Scientist: The target is a phage integrase SAM-like domain-containing protein from Limosilactobacillus reuteri, and the sequence may be only one domain of it. The binder is an antibody Fv, a heavy and a light variable domain.
Target sequence: MVQVGKKRAIKFWKYYKEWYETYKYGDVRDVTYQRYILTGKQIKKLAPDLMLDKITRADIQKLINAYGQTHEKVTVRNFYRLLEAPIRDAVYEGWISRDPCYKIRITSQVRRKRNLRNG
Starting design, heavy then light chain: VH: QVQLQESGAEVMKPGASVKISCKATGYILRMFDTEWMKQRPGGGLEYIGEIENSDGETYYNEKFKGKATFTADTSSNTAYMQLSSLTSEDSAVYYCARSGVGLGYWGQGTTLTVSS VL: DIELTQSPATLSVTPGDSVSLSCRASQSDSNLVHWYQQKSHEPPRLLIKYNSIPLSGIPSRFSGSGSGTDFTLSINSVETEDFGMYFCGQDDDYSHTFGGGTKLEIK

Structure prediction before any mutation:
């Protein structure tokens, strides 16, 4: 019997990259695909050692907090949105045993008040 | 269908440089990375490194730093590897591959012979 | 850092035999391996990913198993087109590691 859903000892950033190359290439516009690429690079930068099969809610919260050190809250929310589907897919496949995205708080330490105009 | 077409076999003298091309068809190069491998006769496969085609960022196996240099031309959908300061130890077949789950798409290989 | 040791180096069989090819990782961490077939003058062909998941179009006589440090590629009833080299490989953080290969040859 072929076993599917066994834990995968793979870096989260590498899984994220594999995921969008598999499921988003050809499925989304080029601009959206570029957002997946950039998000993957940020995961690699901020959590280079995070393993997919050991990922926890605290790990996701730390990643969000780290991203929020240098980005406004709206940008952090958009970053988080691009994590949800690949994580849910990993939970569905059994590569993550519990959904780590439960009650994640969007945080930011960046407040920028420039001459903003209604857009 | 996805294909990677490498440039043809090369015979080079010690001390020279060579540039191997890897043209992608059936997919958009900048949306994937290109990985490079070396295989000497009777030997196993060695990973040389990779280039992130979207922005040109590179990662090299320590053994090949200073030996291999990767570039990509997204307008021609082609990745390149340059090998410098060739010696007989560089005689091998060189493969490019598209990143992914395992390496599912490989070029046909480029045979490099370095002899005097 | 991870070393993959394949055994045996050569396996001589008659078509119809069933065989097992071994790949052993140097570390006991959770490892996942991929299996490749390489025929003379051809690039490697990915057969099995993540120990046991065959790629689309791979004959059902090929199967993979194993965990930890010990991984096996099984071929039930070897056919003449199966002769060639078999490599295991794995992706880790910043590199790929390949085993030395097992040559499957006709007895």
């Amino acid at each position: 019997m072929v076993q599917v859903g066994k834990k995968r000892a793979i870096k989260f950033w590498k899984y994220y990259k594999e995921w969008y190359e598999t499921y988003k290439y050809g499925d989304v516009r080029d601009v959206t695909y570029q957002r997946y690429i950039l998000t993957g690079k940020q995961i690699k930068k901020l959590a280079p050692d995070l393993m997919l099969d050991k990922i926890t809610r605290a790990d996701i919260q730390k990643l969000i907090n780290a991203y929020g050190q240098t980005h406004e809250k709206v940008t952090v929310r958009n970053f988080y949105r691009l994590l949800e589907a690949p994580i849910r897919d990993a939970v569905y496949e059994g590569w993550i045993s519990r959904d780590p995205c439960y009650k994640i708080r969007i945080t930011s330490q960046v407040r920028r008040k420039r001459n903003l105009r209604n857009g | 269908q996805v294909q990677l077409q490498e440039s043809g076999a090369e015979v080079m003298k010690p001390g020279a440089s060579v540039k191997i091309s890897c043209k992608a068809t059936g997919y958009i190069l900048r949306m994937f990375d290109t990985e490079w491998m070396k295989q000497r006769p009777g030997g196993g496969l060695e990973y040389i490194g990779e280039i992130e085609n979207s922005d040109g960022e590179t990662y090299y196996n320590e053994k090949f730093k200073g030996k291999a240099t990767f570039t990509a031309d997204t307008s021609s959908n082609t990745a390149y590897m340059q090998l410098s300061s060739l010696t007989s130890e560089d005689s091998a077949v060189y493969y490019c591959a598209r990143s992914g789950v395992g390496l599912g798409y490989w070029g046909q290989g480029t045979t490099l012979t370095v002899s005097s | 850092d991870i070393e993959l040791t394949q055994s045996p180096a050569t396996l001589s069989v008659t078509p119809g035999d069933s065989v097992s090819l071994s790949c052993r990782a140097s570390q006991s961490d959770s490892n996942l391996v991929h299996w490749y077939q390489q025929k003379s003058h051809e690039p490697p062909r990915l057969l099995i990913k993540y120990n046991s998941i065959p790629l689309s179009g791979i004959p059902s006589r090929f199967s993979g198993s194993g965990s930890g440090t010990d991984f096996t590629l099984s071929i039930n009833s070897v056919e003449t087109e199966d002769f060639g080299m078999y490599f295991c490989g794995q992706d880790d953080d910043y590199s790929h590691t390949f085993g030395g290969g097992t040559k499957l040859e006709i007895k």
What does the site look like?

Colleague: It is mostly helical and rich in lysine: Lys14, Lys17, Lys41 and Lys44 sit on helices, with Lys11 in a loop. Among them lie acids (Glu18, Glu21, Asp30) and a greasier patch of Tyr25, Tyr33, Ile37 and Leu38. Binder residues carry H: or L:, numbered sequentially along each chain; residues without a prefix are the target's. These structures and binding verdicts are all computed; none has been measured.

Scientist: The first variant pairs two mutations, H:Asp33 to Glu in CDR-H1 and L:Tyr94 to Phe in CDR-L3. How does it fare?

Colleague: It is predicted to bind far worse, so the starting design remains the running best. There, H:Asp33 forms a salt bridge with Lys17, and L:Tyr94 rests against Lys44. The variant has no reliably predicted placement, so its new contacts can't be read. Glu keeps the charge but is longer, which may suit this spot poorly; the pair doesn't show which mutation matters.

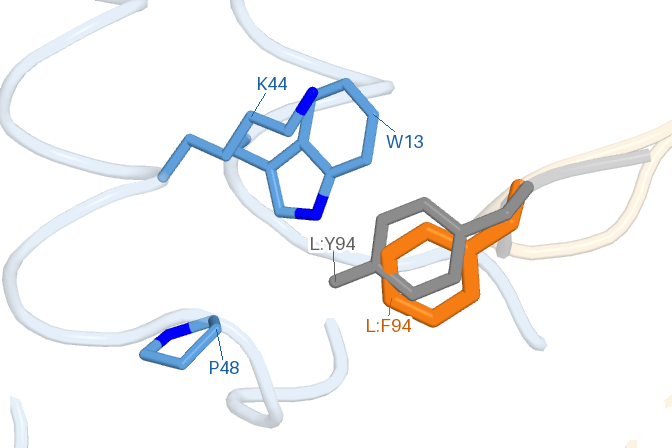
L:Tyr94 to Phe, with the old side chain gray, the new one orange and the target's Trp13, Lys44 and Pro48 blue; the variant is laid onto the earlier design's pose. The close-ups each come from a single predicted structure, whose polar contacts are dashed; the description keeps to bonds found in a majority of the models.

Scientist: Next, H:Phe32 to Leu in CDR-H1 with H:Val101 to Trp in CDR-H3?

Colleague: Together they are predicted to impair binding, and the running best stands. H:Leu32 still touches Glu21 and Tyr25, as Phe does. H:Trp101 keeps Glu18 and reaches Thr22 as well, but nearby H:Ser99 loses its hydrogen bond to Glu21. Leu lacks the aromatic ring that Phe offers Tyr25, which may contribute, though the bulky Trp could equally be to blame.

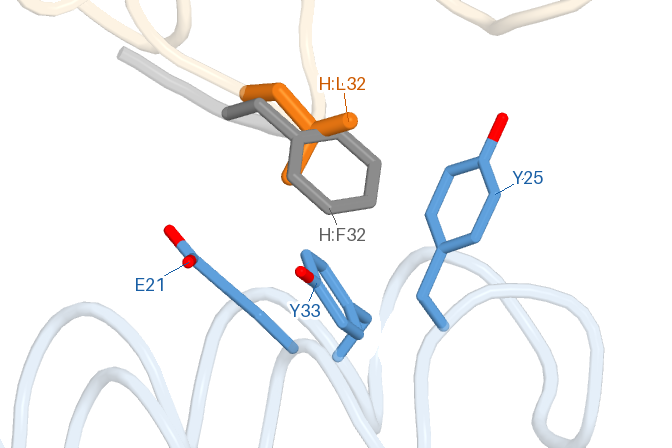
H:Phe32 to Leu, with the target's Glu21, Tyr25 and Tyr33.

Scientist: And H:Phe32 to Ile, joined by L:Ser52 to Pro in CDR-L2?

Colleague: The modelled interaction gets much weaker, and the starting design is kept. H:Phe32 begins against Glu21 and Tyr25, while L:Ser52 only grazes Gln3. Neither replacement can be placed with confidence, so the contacts don't explain the drop. Ile, like Leu, gives up the aromatic ring, but proline can also disturb a loop.

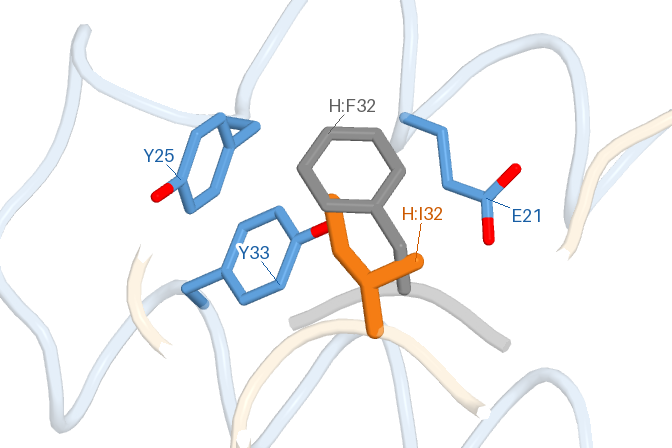
H:Phe32 to Ile, with the target's Glu21, Tyr25 and Tyr33.

Scientist: What about H:Phe32 to Tyr, which keeps a ring, together with L:Tyr50 to Lys in CDR-L2?

Colleague: This variant is predicted to bind worse, and it is not carried forward. The whole pose changes. H:Tyr32 leaves Glu21 and Tyr25 for Gln34. L:Tyr50, which had hydrogen bonds to Arg8 and Glu18, becomes a lysine with only slight contact to Glu21 and Tyr25. A positive charge probably fits poorly beside so many target lysines, but the shifted pose prevents a clean assignment.

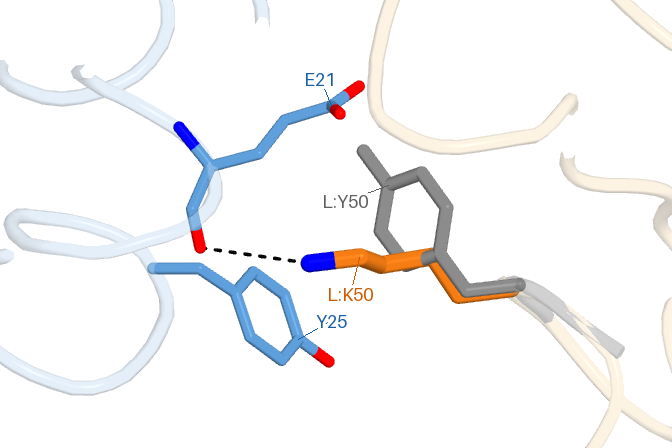
L:Tyr50 to Lys, with the target's Glu21 and Tyr25; the old binder is laid onto the new pose.

Scientist: Now H:Met31 to Phe in CDR-H1 and H:Ser54 to Phe in CDR-H2?

Colleague: The pair is predicted to improve binding and becomes the running best. H:Met31 touches Tyr25, Asp30 and Tyr33; H:Phe31 keeps all three and adds Gln34 and Ile37, though it loses a backbone hydrogen bond to Tyr33. H:Ser54 meets only Ile37, whereas H:Phe54 covers Gln34, Ile37 and Leu38. H:Arg30 trades its salt bridge with Asp30 for a hydrogen bond to Gln34. The likely gain is more hydrophobic contact with the greasy patch, with the credit shared between the two.

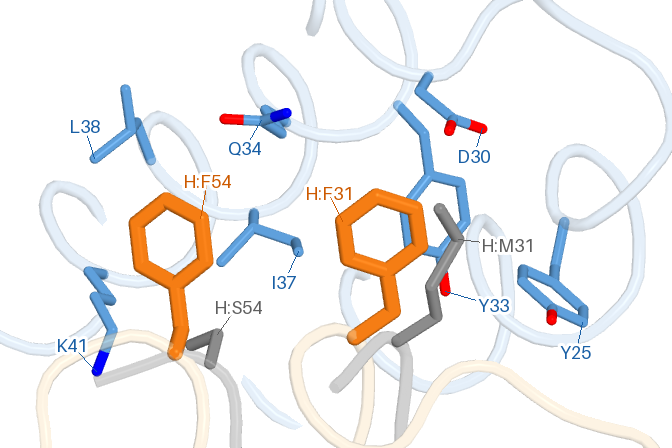
H:Met31 to Phe and H:Ser54 to Phe, with the target's Tyr25, Asp30, Tyr33, Gln34, Ile37, Leu38 and Lys41.

Scientist: On that background, H:Phe54 to Tyr and H:Val101 to Thr?

Colleague: The change is predicted to be neutral, so the running best is unchanged. H:Tyr54 holds the same three neighbors and gains a hydrogen bond to Gln34. H:Thr101 stays against Glu18, as Val does, and H:Phe31 regains its backbone hydrogen bond to Tyr33. The added polar contacts bring no visible benefit; the aromatic ring that Phe and Tyr share may be what counts at H:54.

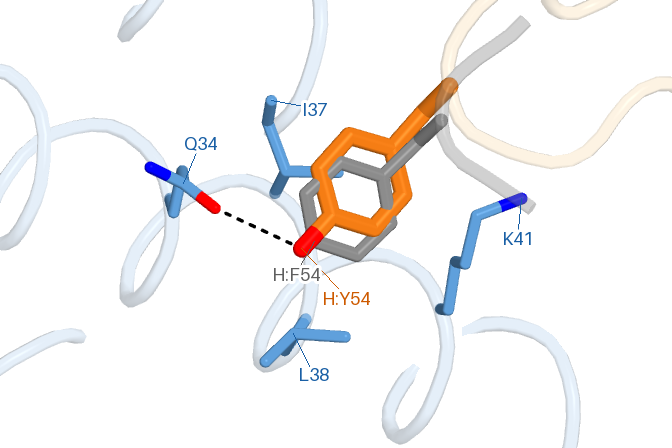
H:Phe54 to Tyr, with the target's Gln34, Ile37, Leu38 and Lys41.

Scientist: Then H:Ile28 to Tyr and H:Phe32 to Met, both in CDR-H1?

Colleague: They are predicted to be deleterious as a pair, and neither is kept. On paper little moves: H:Tyr28 keeps its contact and backbone hydrogen bond with Tyr25, and H:Met32 still meets Glu21 and Tyr25. The one listed loss is the hydrogen bond from H:Arg30 to Gln34. Met again lacks an aromatic ring, a possible reason, but the contacts alone don't settle it.

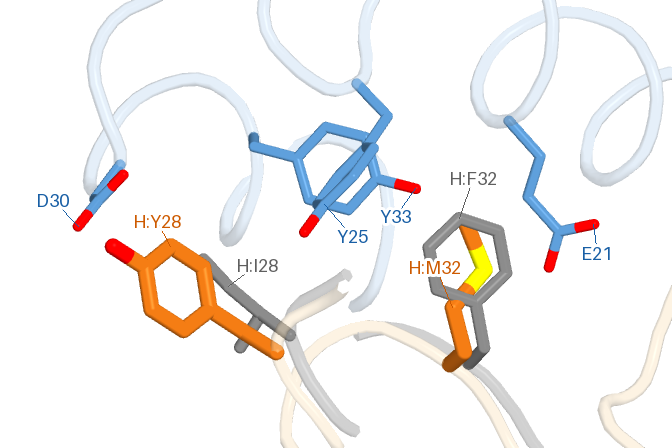
H:Phe32 to Met and H:Ile28 to Tyr, with the target's Glu21, Tyr25, Asp30 and Tyr33.

Scientist: A single mutation now: L:Asp92 to Phe in CDR-L3. It removes an acid facing a lysine-rich surface.

Colleague: Even so, the modelled interaction gets stronger, and this variant is the new running best. L:Asp92 has a salt bridge with Lys11; L:Phe92 instead lies against Lys11 and Met51. Elsewhere, H:Ser99 gains a hydrogen bond to Lys17, H:Val101 touches Ile10, and L:Lys49 forms a salt bridge with Glu18, while H:Arg30 loses its bond to Gln34. With only one mutation, the improvement belongs to it, plausibly through hydrophobic contact with Met51.

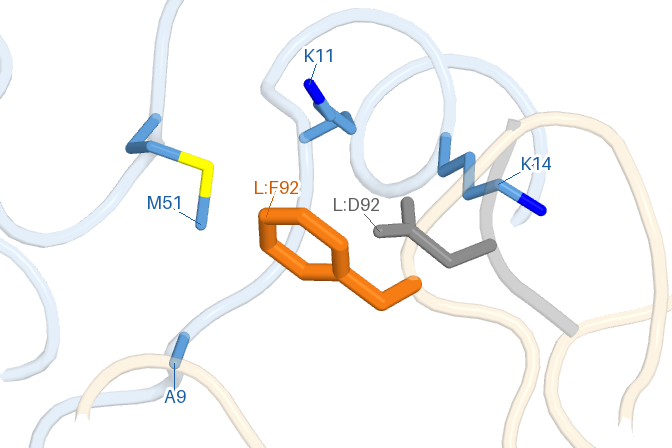
L:Asp92 to Phe, with the target's Ala9, Lys11, Lys14 and Met51.

Scientist: What does L:Ile53 to Asp do in CDR-L2?

Colleague: It is predicted to be neutral, leaving the running best in place. L:Ile53 has only a faint contact with Arg8, and L:Asp53 has no lasting one, despite the opposite charge. Around it, H:Ser99 swaps Lys17 for Glu21, H:Val101 leaves Ile10, and L:Lys49 loses Glu18, while H:Phe31 gains a backbone hydrogen bond to Tyr33 and L:Asp91 touches Lys14. The position itself seems peripheral.

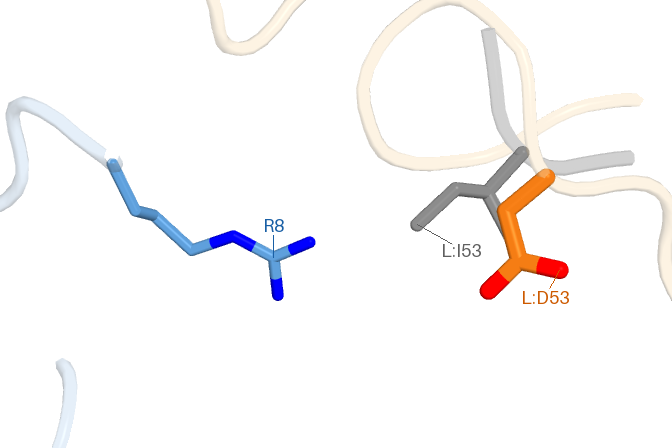
L:Ile53 to Asp, with the target's Arg8.

Scientist: And a larger ring, H:Phe31 to Trp, alongside L:Phe92 to Val?

Colleague: No real change is predicted, so neither is adopted. H:Trp31 keeps all five of Phe's neighbors (Tyr25, Asp30, Tyr33, Gln34 and Ile37) and adds a backbone hydrogen bond to Tyr33. L:Val92 gives up Lys11 and Met51 for a slight touch on Lys14. A gain at one site may offset a loss at the other, but the pair can't show that.

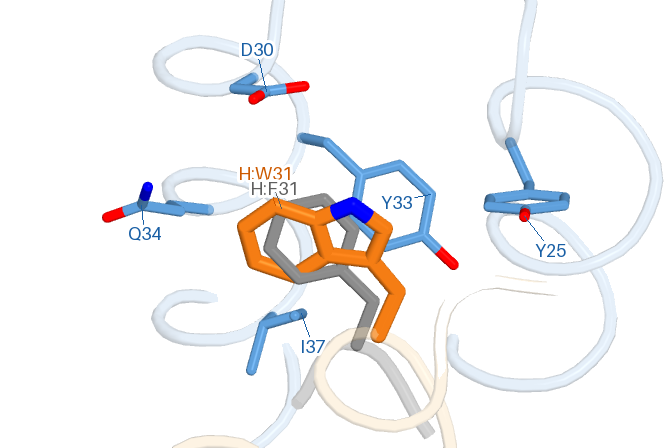
H:Phe31 to Trp, with the target's Tyr25, Asp30, Tyr33, Gln34 and Ile37.

Scientist: Consider L:Asn31 to Thr in CDR-L1 with L:Asp91 to Thr in CDR-L3.

Colleague: Predicted binding stays about level, and the running best holds. L:Asn31 merely brushes Ala9, and Thr loses even that. L:Asp91 has a backbone hydrogen bond to Lys14; L:Thr91 touches the same lysine without it. H:Ser99, H:Val101 and L:Leu32 lose contacts with Lys17, Ile10 and Ala9, and H:Asp33 comes near the like-charged Glu21, though it also touches Lys17. The contacts don't explain why this costs so little.

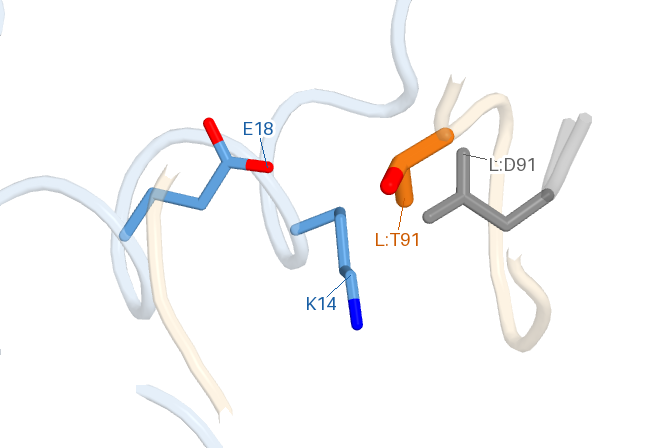
L:Asp91 to Thr, with the target's Lys14 and Glu18.

Scientist: Next come H:Glu52 to Val in CDR-H2 and L:Leu32 to Pro in CDR-L1.

Colleague: That combination is predicted to impair binding and is dropped. H:Glu52 has salt bridges with Lys41 and Lys44; H:Val52 has no steady contact. L:Leu32 sits against Ala9, and L:Pro32 loses it. H:Glu57 and H:Tyr59 pick up Lys44, which evidently doesn't compensate. Losing a negative charge between two lysines is a likely cause, although the proline may add to the harm.

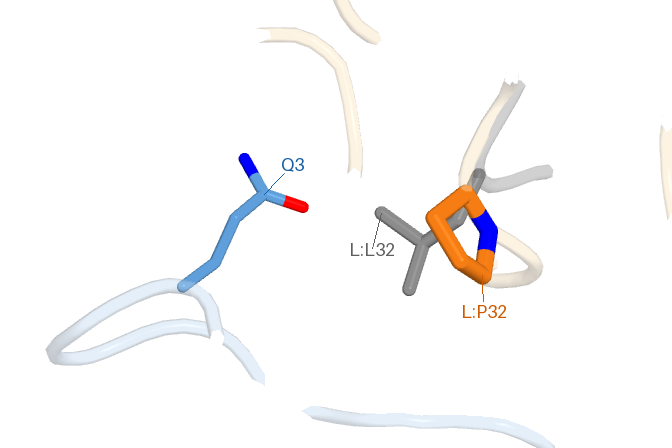
L:Leu32 to Pro, with the target's Gln3; the old binder is laid onto the new pose.

Scientist: How about H:Arg30 to Lys, alone, in CDR-H1?

Colleague: It is predicted to be neutral, and Arg is retained. In the running best H:Arg30 makes only light contact with Gln34 and Ile37, and H:Lys30 lightly meets Ile37 alone. The positive charge is conserved and there is little contact to lose, which fits the flat result.

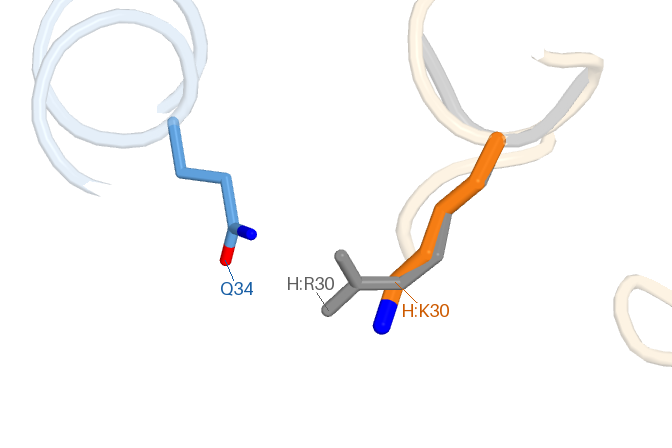
H:Arg30 to Lys, with the target's Gln34.

Scientist: H:Val101 to Phe in CDR-H3, plus L:Asp29 to Val in CDR-L1?

Colleague: Binding is predicted to be much the same, so the running best is unaltered. H:Val101 touches Ile10 and Glu18; H:Phe101 exchanges Ile10 for Lys14. L:Asp29 has a marginal contact with Ala9 that Val lacks, but L:Ser30 now reaches Ala9 and hydrogen-bonds to its backbone. H:Ser99 and L:Lys49 lose their bonds to Lys17 and Glu18. Gains and losses may roughly cancel.

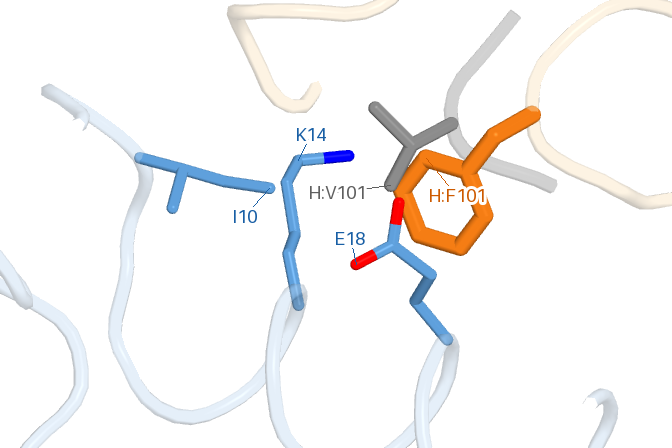
H:Val101 to Phe, with the target's Ile10, Lys14 and Glu18.

Scientist: And H:Glu57 to Asp in CDR-H2?

Colleague: Again the effect is predicted to be neutral, and Glu stays. Either acid forms a salt bridge with Lys41, so keeping the negative charge probably matters more here than side-chain length.

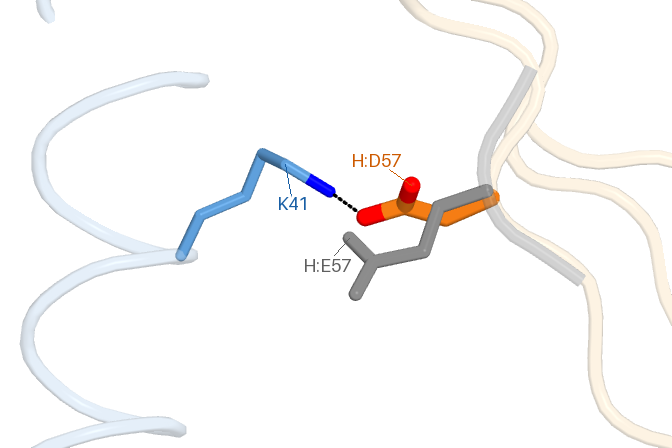
H:Glu57 to Asp, with the target's Lys41.

Scientist: Which design comes out on top overall?

Colleague: The one carrying H:Met31 to Phe, H:Ser54 to Phe and L:Asp92 to Phe. It is predicted to bind far better than the starting design, with a confidently modelled interface.
Final design, heavy then light chain: VH: QVQLQESGAEVMKPGASVKISCKATGYILRFFDTEWMKQRPGGGLEYIGEIENFDGETYYNEKFKGKATFTADTSSNTAYMQLSSLTSEDSAVYYCARSGVGLGYWGQGTTLTVSS VL: DIELTQSPATLSVTPGDSVSLSCRASQSDSNLVHWYQQKSHEPPRLLIKYNSIPLSGIPSRFSGSGSGTDFTLSINSVETEDFGMYFCGQDFDYSHTFGGGTKLEIK

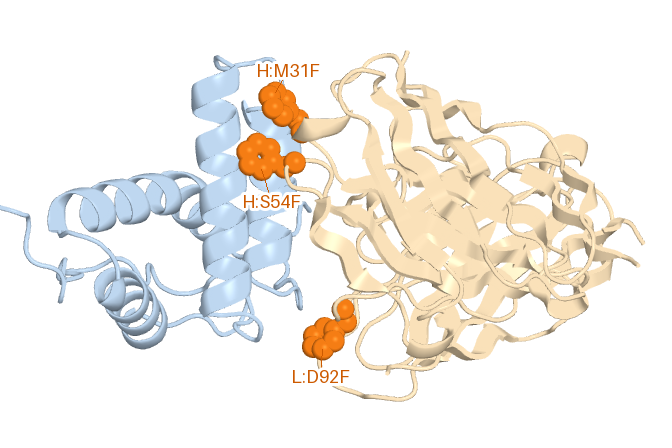
The whole final complex, with the target pale blue, the binder pale orange and the side chains that differ from the start shown as orange spheres.

Scientist: So what does this target want from a binder?

Colleague: The predictions favor aromatic side chains over the greasy patch. At H:31, Phe serves well and Trp is tolerated; at H:54, Phe or Tyr does, though the gain from Ser and Met came as a pair. Phe is also favored at H:32: Leu, Ile, Tyr and Met all appear in weaker variants, each alongside another mutation.

Around that patch, they favor acids facing the lysines: H:Glu50, H:Glu52, H:Asp55 and H:Glu57 toward Lys41 and Lys44, H:Asp33 toward Lys17, and L:Asp93 toward Lys11. At H:57, Asp works as well as Glu.

Scientist: Yet losing an acid helped at L:92.

Colleague: Yes, there Phe is favored over Asp, while L:Asp93 still holds Lys11. Charge isn't needed at every position. L:Tyr50, against Arg8, Ile10 and Glu18, looks worth keeping. H:101 accepts Val, Thr or Phe, and H:30 and L:53 matter little in the changes tried.

Scientist: And what is best avoided?

Colleague: The predictions advise against removing the charge at H:52, putting lysine at L:50, or placing proline at L:32 or L:52. Each of those was tested only with a partner, so they are cautions, not proven causes.